Side-chain replacements in a nanobody against an archaeal TRAM domain protein

The target was a TRAM domain-containing protein from a Thorarchaeota archaeon. Its binding site lay mostly on beta strands, with a neighbouring loop at one edge.

Target sequence: MQKVITGQIVAADISSMGDKRYGYLGIETDDNEHIKIKVTAFTKYDTLDVGAKVKIVLESVGDEALLAAKNINNAISR

Starting nanobody: QVQLQESGGGLVQAGGSLRLSCATSTHLSNLLGVAWFRQAPGKEREFVAVLIIMSGSTDYANSVKNRFTISRDNAKNTVYLQMNSLKPEDTAVYYCAAAPYGIKKDIPEDYENWGQGTQVTVSS

Structure prediction before any mutation:
């Protein structure tokens, strides 16, 4: 199942191992919700920078409550 | 399941100060938000303050703005509410609440975990 949100990256806790990025982002959605999302080595992204306005495609991973980003794209530039 | 334990309540004269503590059973980094709500007898539970853990962002109810400060100590897994210039209308049971993944700041239904509350009484 996929969920699409739009908002701003307001915090990042991202680690690197080689060229792989993983960790968590804090998002403030356009609906004034604050959410935490997971970034995995399989996440396709334009940016992970704090302050970026983004559209995020979220998906469930197994039975975990924390959603992972499938795609993170710049909202303003597209 | 995250456990929350409030402490620091008591009786204080108007104009005085108290610091409330909310100890959590998990690293604060595992939470998205920690908030304080309060409830006076016969009234609805009302939002007081929230700390968004990852961003460090805070917000306050207008009635407590500039008098109350929410803060944290990550080493102790504890969130604080410093209450200054207390007024009799601040008298209430104060509840700590936490959410691990998502909230709207001032909506109590978005918080999954609650403490049992601590009484604050401000005498005139």
């Amino acid at each position: 199942m996929q969920k699409v949100i739009t908002g701003q990256i307001v915090a990042a806790d991202i680690s690197s191992m080689g060229d792989k990025r993983y960790g968590y982002l804090g998002i403030e959605t356009d609906d004034n919700e604050h959410i935490k999302i997971k970034v995995t080595a399989f996440t396709k992204y334009d940016t992970l920078d704090v302050g970026a306005k983004v559209k995020i495609v979220l998906e469930s991973v197994g039975d975990e409550a924390l959603l992972a980003a499938k795609n993170i794209n710049n909202a303003i530039s597209r | 399941q995250v456990q929350l334990q409030e402490s620091g309540g008591g009786l204080v004269q108007a104009g005085g100060s108290l610091r409330l503590s909310c100890a959590t059973s998990t690293h604060l980094s595992n939470l998205l938000g920690v908030a304080w709500f309060r409830q006076a007898p016969g009234k609805e539970r009302e939002f007081v303050a929230v700390l968004i853990i990852m961003s460090g962002s805070t917000d306050y109810a207008n009635s407590v703005k500039n008098r109350f400060t929410i803060s944290r100590d990550n080493a102790k897994n504890t969130v604080y509410l410093q209450m200054n210039s207390l007024k009799p209308e601040d008298t209430a049971v104060y509840y700590c609440a936490a959410a691990p993944y998502g909230i709207k700041k001032d909506i109590p239904e978005d918080y999954e975990n609650w403490g049992q509350g601590t009484q604050v009484t401000v005498s005139s």

Residues are numbered sequentially along each chain, not by an antibody scheme. All structures and outcomes here were computed from models of the interface, not measured. Each candidate was compared with the parent, the best design up to that point.

The first candidate changed Pro100 to Trp in the nanobody's CDR3, where the proline only grazed the target's Lys36. The replacement was predicted to be harmless, but was not kept. Tryptophan made no more contact than proline, so its bulk apparently went unused.

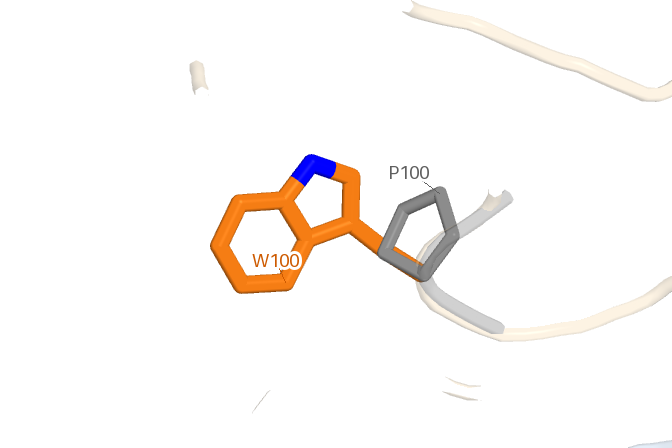
Pro100 to Trp, with no target residue near enough to draw; close-ups show old side chains in gray, new ones in orange and target residues in blue. These views use one predicted model apiece and draw its polar contacts as dashes; the description keeps to bonds found in a majority of the models.

Ser55 to Phe in CDR2 was paired with Tyr101 to Lys in CDR3. The serine brushed the target's Val10 and Ala11, while the tyrosine shared a backbone hydrogen bond with its Lys36 and rested on Ala65 and Leu66. This candidate underperformed in silico. It had no reliable pose, and either replacement could have been responsible.

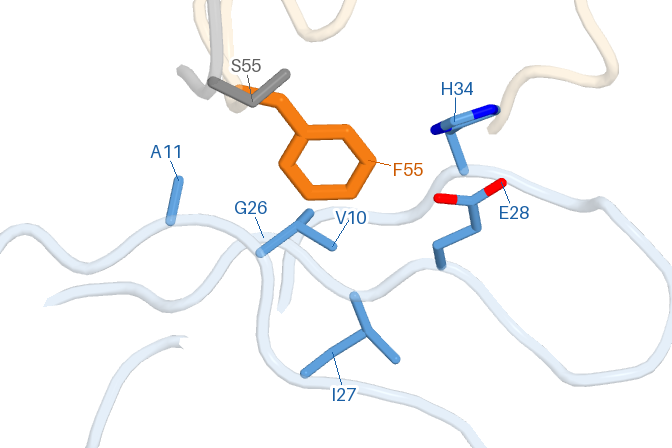
Ser55 to Phe, overlaid on the parent's pose, near target Val10, Ala11 and His34.

Next came Ser29 to Asn in CDR1, at a residue with a backbone hydrogen bond to the target's Lys36. The candidate ranked level with the parent, which stayed. The bond survived, as might be expected of one involving the main chain.

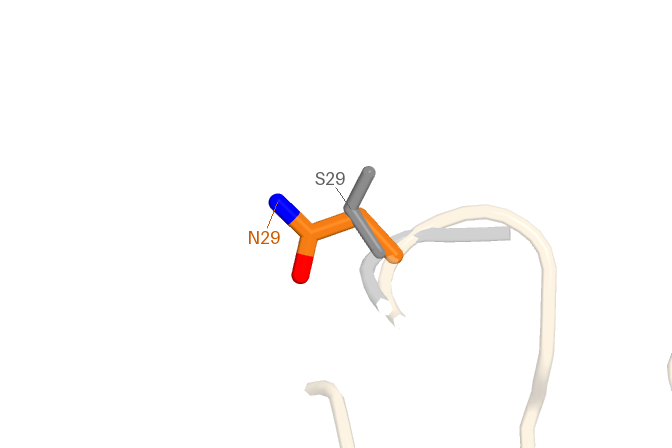
Ser29 to Asn, with no target residue in drawing range.

Its neighbour, which lightly touched the target's Lys36, was changed from Asn30 to Thr. This was predicted to be harmless and was not adopted. Contact remained marginal, suggesting that either small polar residue would serve.

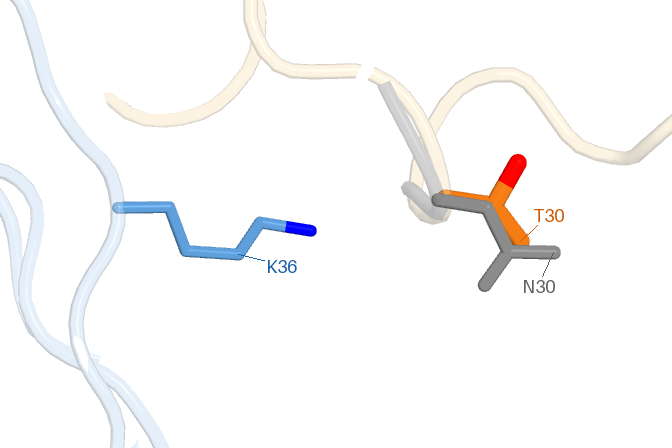
Asn30 to Thr beside target Lys36.

Lys104 to Arg altered a CDR3 residue lying against the target's Glu33. The candidate outperformed in silico and became the parent. Arginine lay against the same glutamate, with no new type of contact to explain the gain, though its broad, positively charged tip may suit that acidic neighbour.

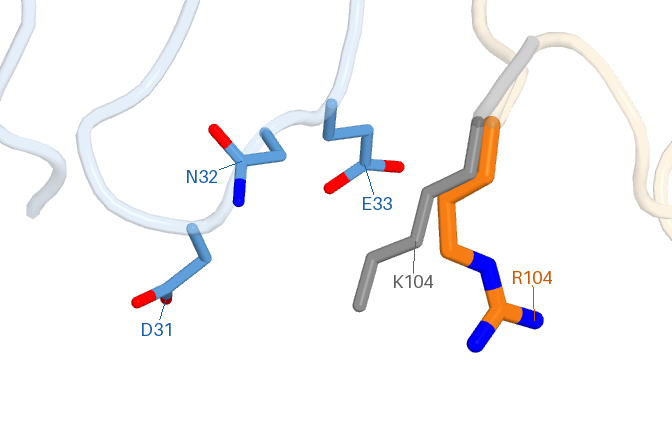
Lys104 to Arg with target Asp31, Asn32 and Glu33.

Ile103 to Glu changed a CDR3 residue whose backbone was hydrogen bonded to that of the target's His34. The prediction was that this would be very harmful. No convincing pose emerged. Placing a negative charge near the target's Asp31 and Glu33, while removing a hydrophobic side chain, probably disfavoured the backbone pairing.

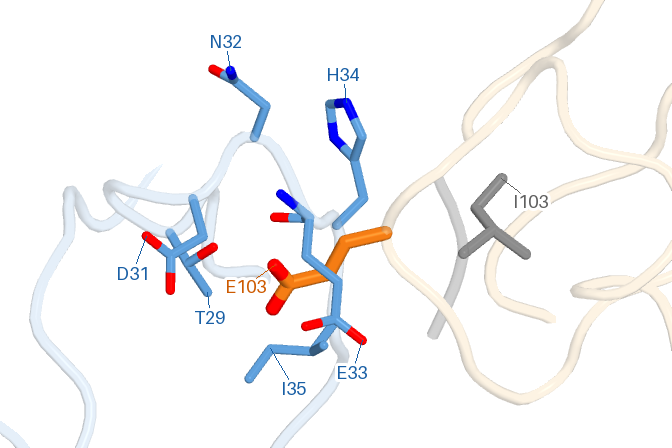
Ile103 to Glu, overlaid on the parent's pose, near target Asp31, Glu33 and His34.

Ser55 to Phe was then tried alone, at the serine skimming the target's Val10 and Ala11. It underperformed badly in silico. The ring reached Val10, Gly26, Ile27 and His34 on the target, but the nanobody's Met54 lost its hold on Ala11 and Ala12. The new contacts seemingly came at the cost of displacing a well-seated neighbour.

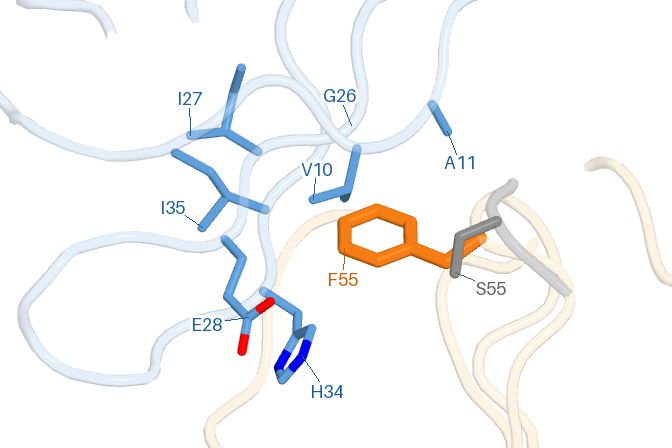
Ser55 to Phe among target Val10, Ala11, Gly26, Ile27 and His34.

Another candidate combined Tyr101 to Asn with Lys105 to Pro. The tyrosine covered the target's Ala65 and Leu66, and the lysine leaned on its His34. Together the replacements were predicted to be harmful. Asn101 kept the backbone bond to Lys36 and touched Leu66 but not Ala65, while Pro105 still met His34. Reduced hydrophobic cover or a stiffened loop could each have contributed.

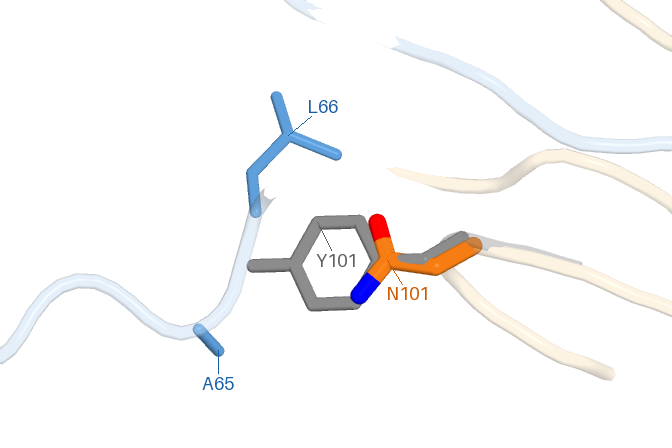
Tyr101 to Asn beside target Ala65 and Leu66.

Tyr101 to His tested the same position singly, again replacing the ring on the target's Ala65 and Leu66. The candidate underperformed in silico. Histidine retained Ala65 but lost both Leu66 and the backbone bond to Lys36. A more polar ring was probably a poorer match for this nonpolar patch.

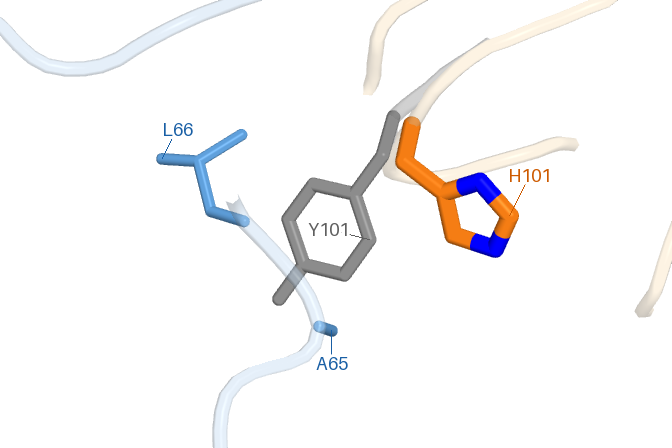
Tyr101 to His beside target Ala65 and Leu66.

Pro100 to Tyr revisited the proline at the fringe of the target's Lys36. The model showed no real difference, and the parent was retained. Like tryptophan, tyrosine scarcely reached the target.

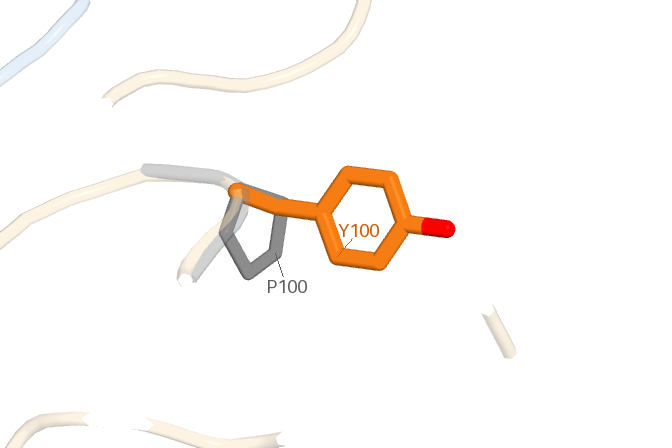
Pro100 to Tyr, with no target residue close enough to show.

Ser29 to Asn, at the backbone hydrogen bond to the target's Lys36, was repeated on the parent carrying Arg104. It was predicted to be harmless and was left behind. Once more, the bond persisted with either side chain.

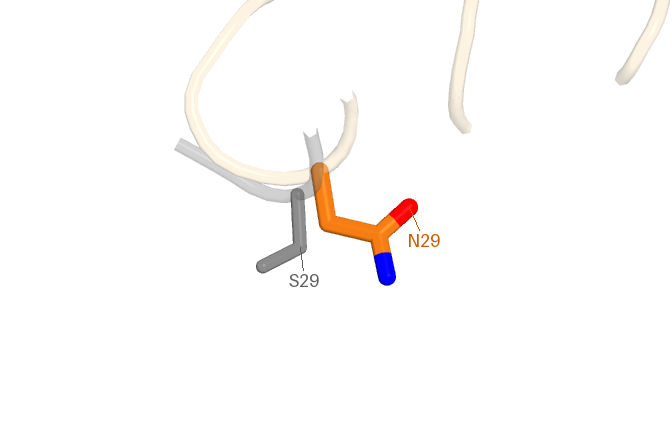
Ser29 to Asn, without any target residue near enough to appear.

Leu32 to Tyr replaced a CDR1 side chain nestled against the target's His34, Ile35 and Lys36. This candidate fell far below the parent in silico. Its pose was uncertain, but a long, rigid ring may not have fitted the space that leucine filled.

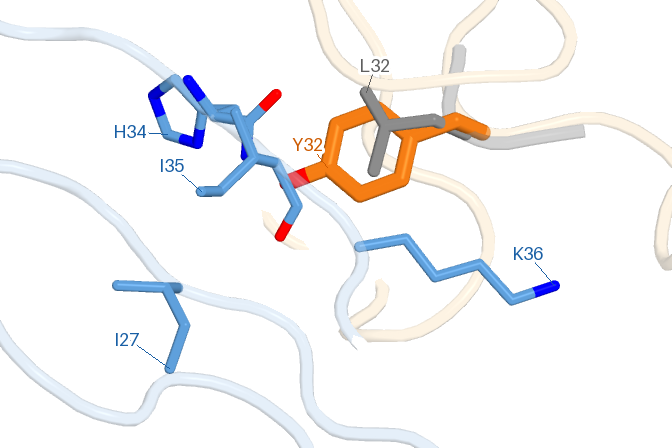
Leu32 to Tyr with target Ile27, His34, Ile35 and Lys36.

Ser55 to Tyr returned to the slight contact with the target's Val10 and Ala11. It was predicted to be strongly harmful. No dependable pose was found, although the result agreed with phenylalanine in suggesting too little room for an aromatic ring.

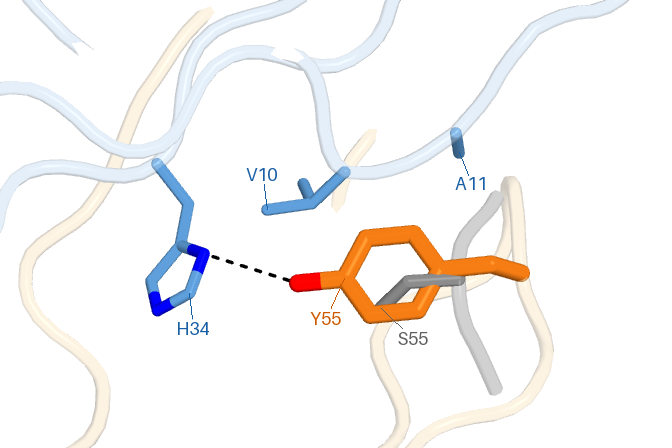
Ser55 to Tyr near target Val10, Ala11 and His34.

Leu32 to Ala and Ser55 to Gly shortened both the leucine on the target's His34 to Lys36 stretch and the serine beside its Val10 and Ala11. The pair underperformed severely in silico. The complex could not be modelled with confidence. Lost leucine packing was a plausible cause, but so was a more flexible CDR2.

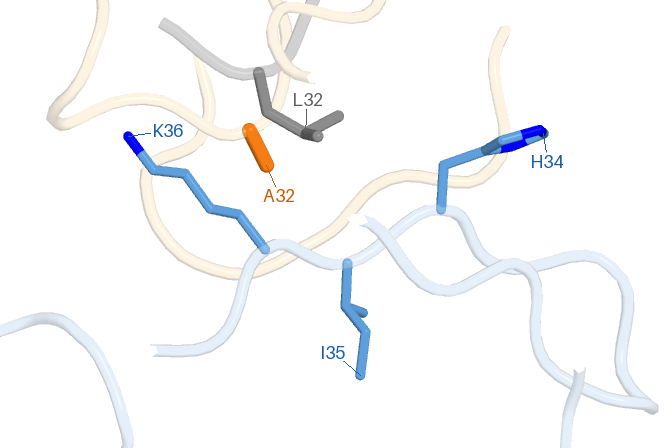
Leu32 to Ala facing target His34, Ile35 and Lys36.

Met54 to Tyr changed a CDR2 residue that in the starting design spread across the target's Ala11, Ala12, Tyr24, Leu25 and Lys36. The predicted effect was very harmful. With no trustworthy pose, the reason remained a guess: flexible methionine could probably follow a surface that a flat ring could not.

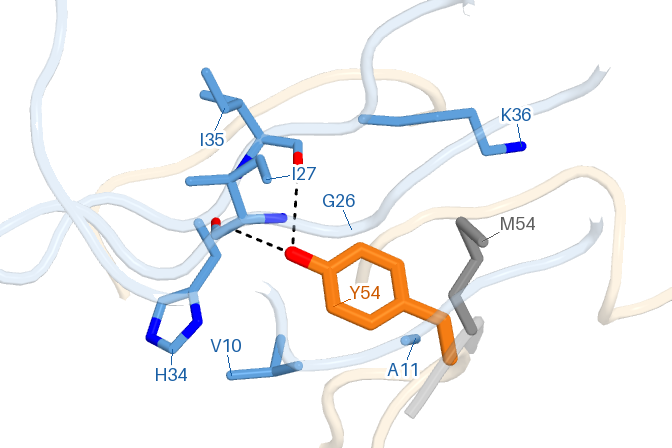
Met54 to Tyr near target Val10, Ala11, Gly26 and Lys36.

Ile52 to Leu, also in CDR2, moved the branch point of a side chain resting on the target's His34. This was predicted to be helpful, and the candidate became the parent. Leucine had the same partner, so the contacts did not explain the gain; a better fit to the histidine ring was one possibility.

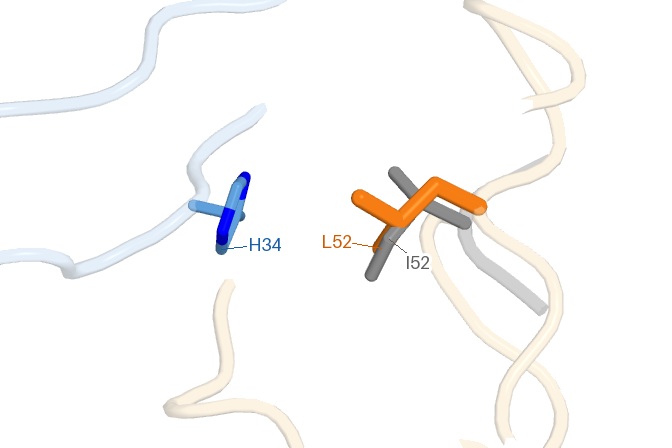
Ile52 to Leu against target His34.

Gly102 to Arg and Ile103 to Phe came together in CDR3. The glycine had hardly touched the target's His34 and Ile35, and the isoleucine was paired with the His34 backbone. The candidate outperformed in silico, and both replacements were carried forward. Arg102 formed a salt bridge with the target's Glu33 and lay on Ile35, though it also approached the like-charged Lys3. Phe103 kept the backbone bond and added packing on His34, which the nanobody's Lys105 no longer contacted. The salt bridge, the ring or both may have supplied the benefit.

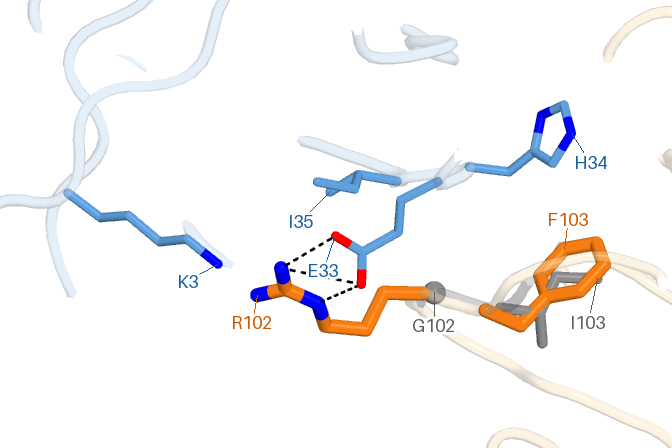
Gly102 to Arg and Ile103 to Phe with target Lys3, Glu33, His34 and Ile35.

Pro100 to Ala was combined with Arg104 to Glu, changing the proline that grazed the target's Lys36 and the arginine on its Glu33. The combination was predicted to be harmful. Ala100 stayed peripheral, while Glu104 only skimmed the target's Asp31, Asn32 and Glu33, and the nanobody's Asp110 now sat near Glu33. Repulsion between acidic groups was the likelier cause, although neither replacement was tested alone.

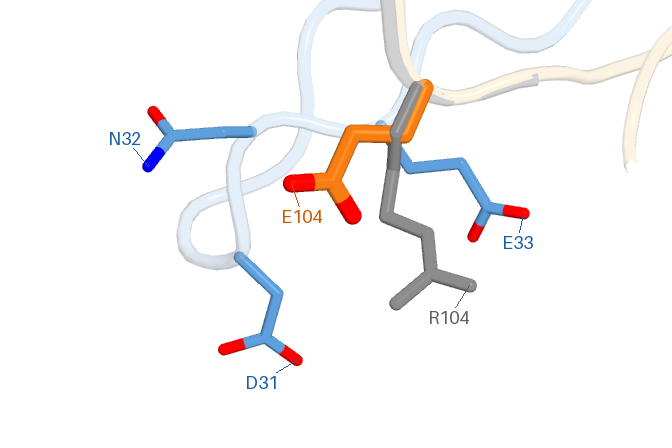
Arg104 to Glu with target Asp31, Asn32 and Glu33.

Tyr101 to Val put a small branched side chain in place of the ring on the target's Ala65 and Leu66. It was predicted to be harmless, and the parent stood. Valine touched both residues and kept the backbone bond to Lys36, while the nanobody's Met54 regained contact with Ala12. Set beside histidine, this suggested that nonpolar character mattered more here than a ring.

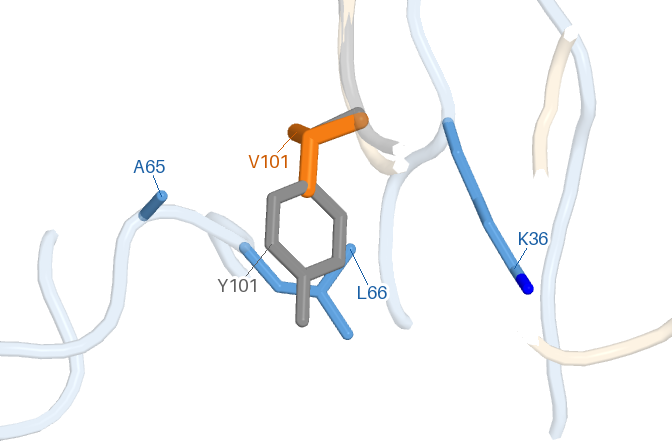
Tyr101 to Val with target Lys36, Ala65 and Leu66.

The best design overall carried Ile52 to Leu, Gly102 to Arg, Ile103 to Phe and Lys104 to Arg. It far outperformed the starting nanobody in silico and had a confidently predicted interface.

Final nanobody: QVQLQESGGGLVQAGGSLRLSCATSTHLSNLLGVAWFRQAPGKEREFVAVLLIMSGSTDYANSVKNRFTISRDNAKNTVYLQMNSLKPEDTAVYYCAAAPYRFRKDIPEDYENWGQGTQVTVSS

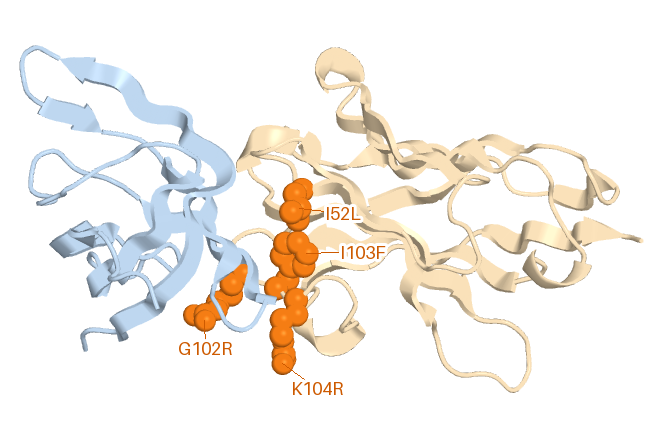
The final complex, with the target in pale blue, the nanobody in pale orange and the changed side chains as orange spheres.

The predictions favoured a binder built around the target's strand from Glu33 to Lys36, held by backbone hydrogen bonds from nanobody positions 29, 101 and 103. Around these they favoured hydrophobic side chains of the right shape: Leu32 along the strand, Leu52 on the target's His34, flexible Met54 across its Ala11, Tyr24 and Leu25, and tyrosine or valine at 101 on its Ala65 and Leu66. Near the target's Glu33 they favoured positive charge, with Arg104 helpful alone and Arg102 helpful in combination with Phe103.

They argued against aromatic rings at nanobody positions 32, 54 and 55, a more polar residue such as histidine at 101, and acidic residues at 103 and probably 104. Positions 29, 30 and 100 tolerated the single replacements tried but offered no predicted gain.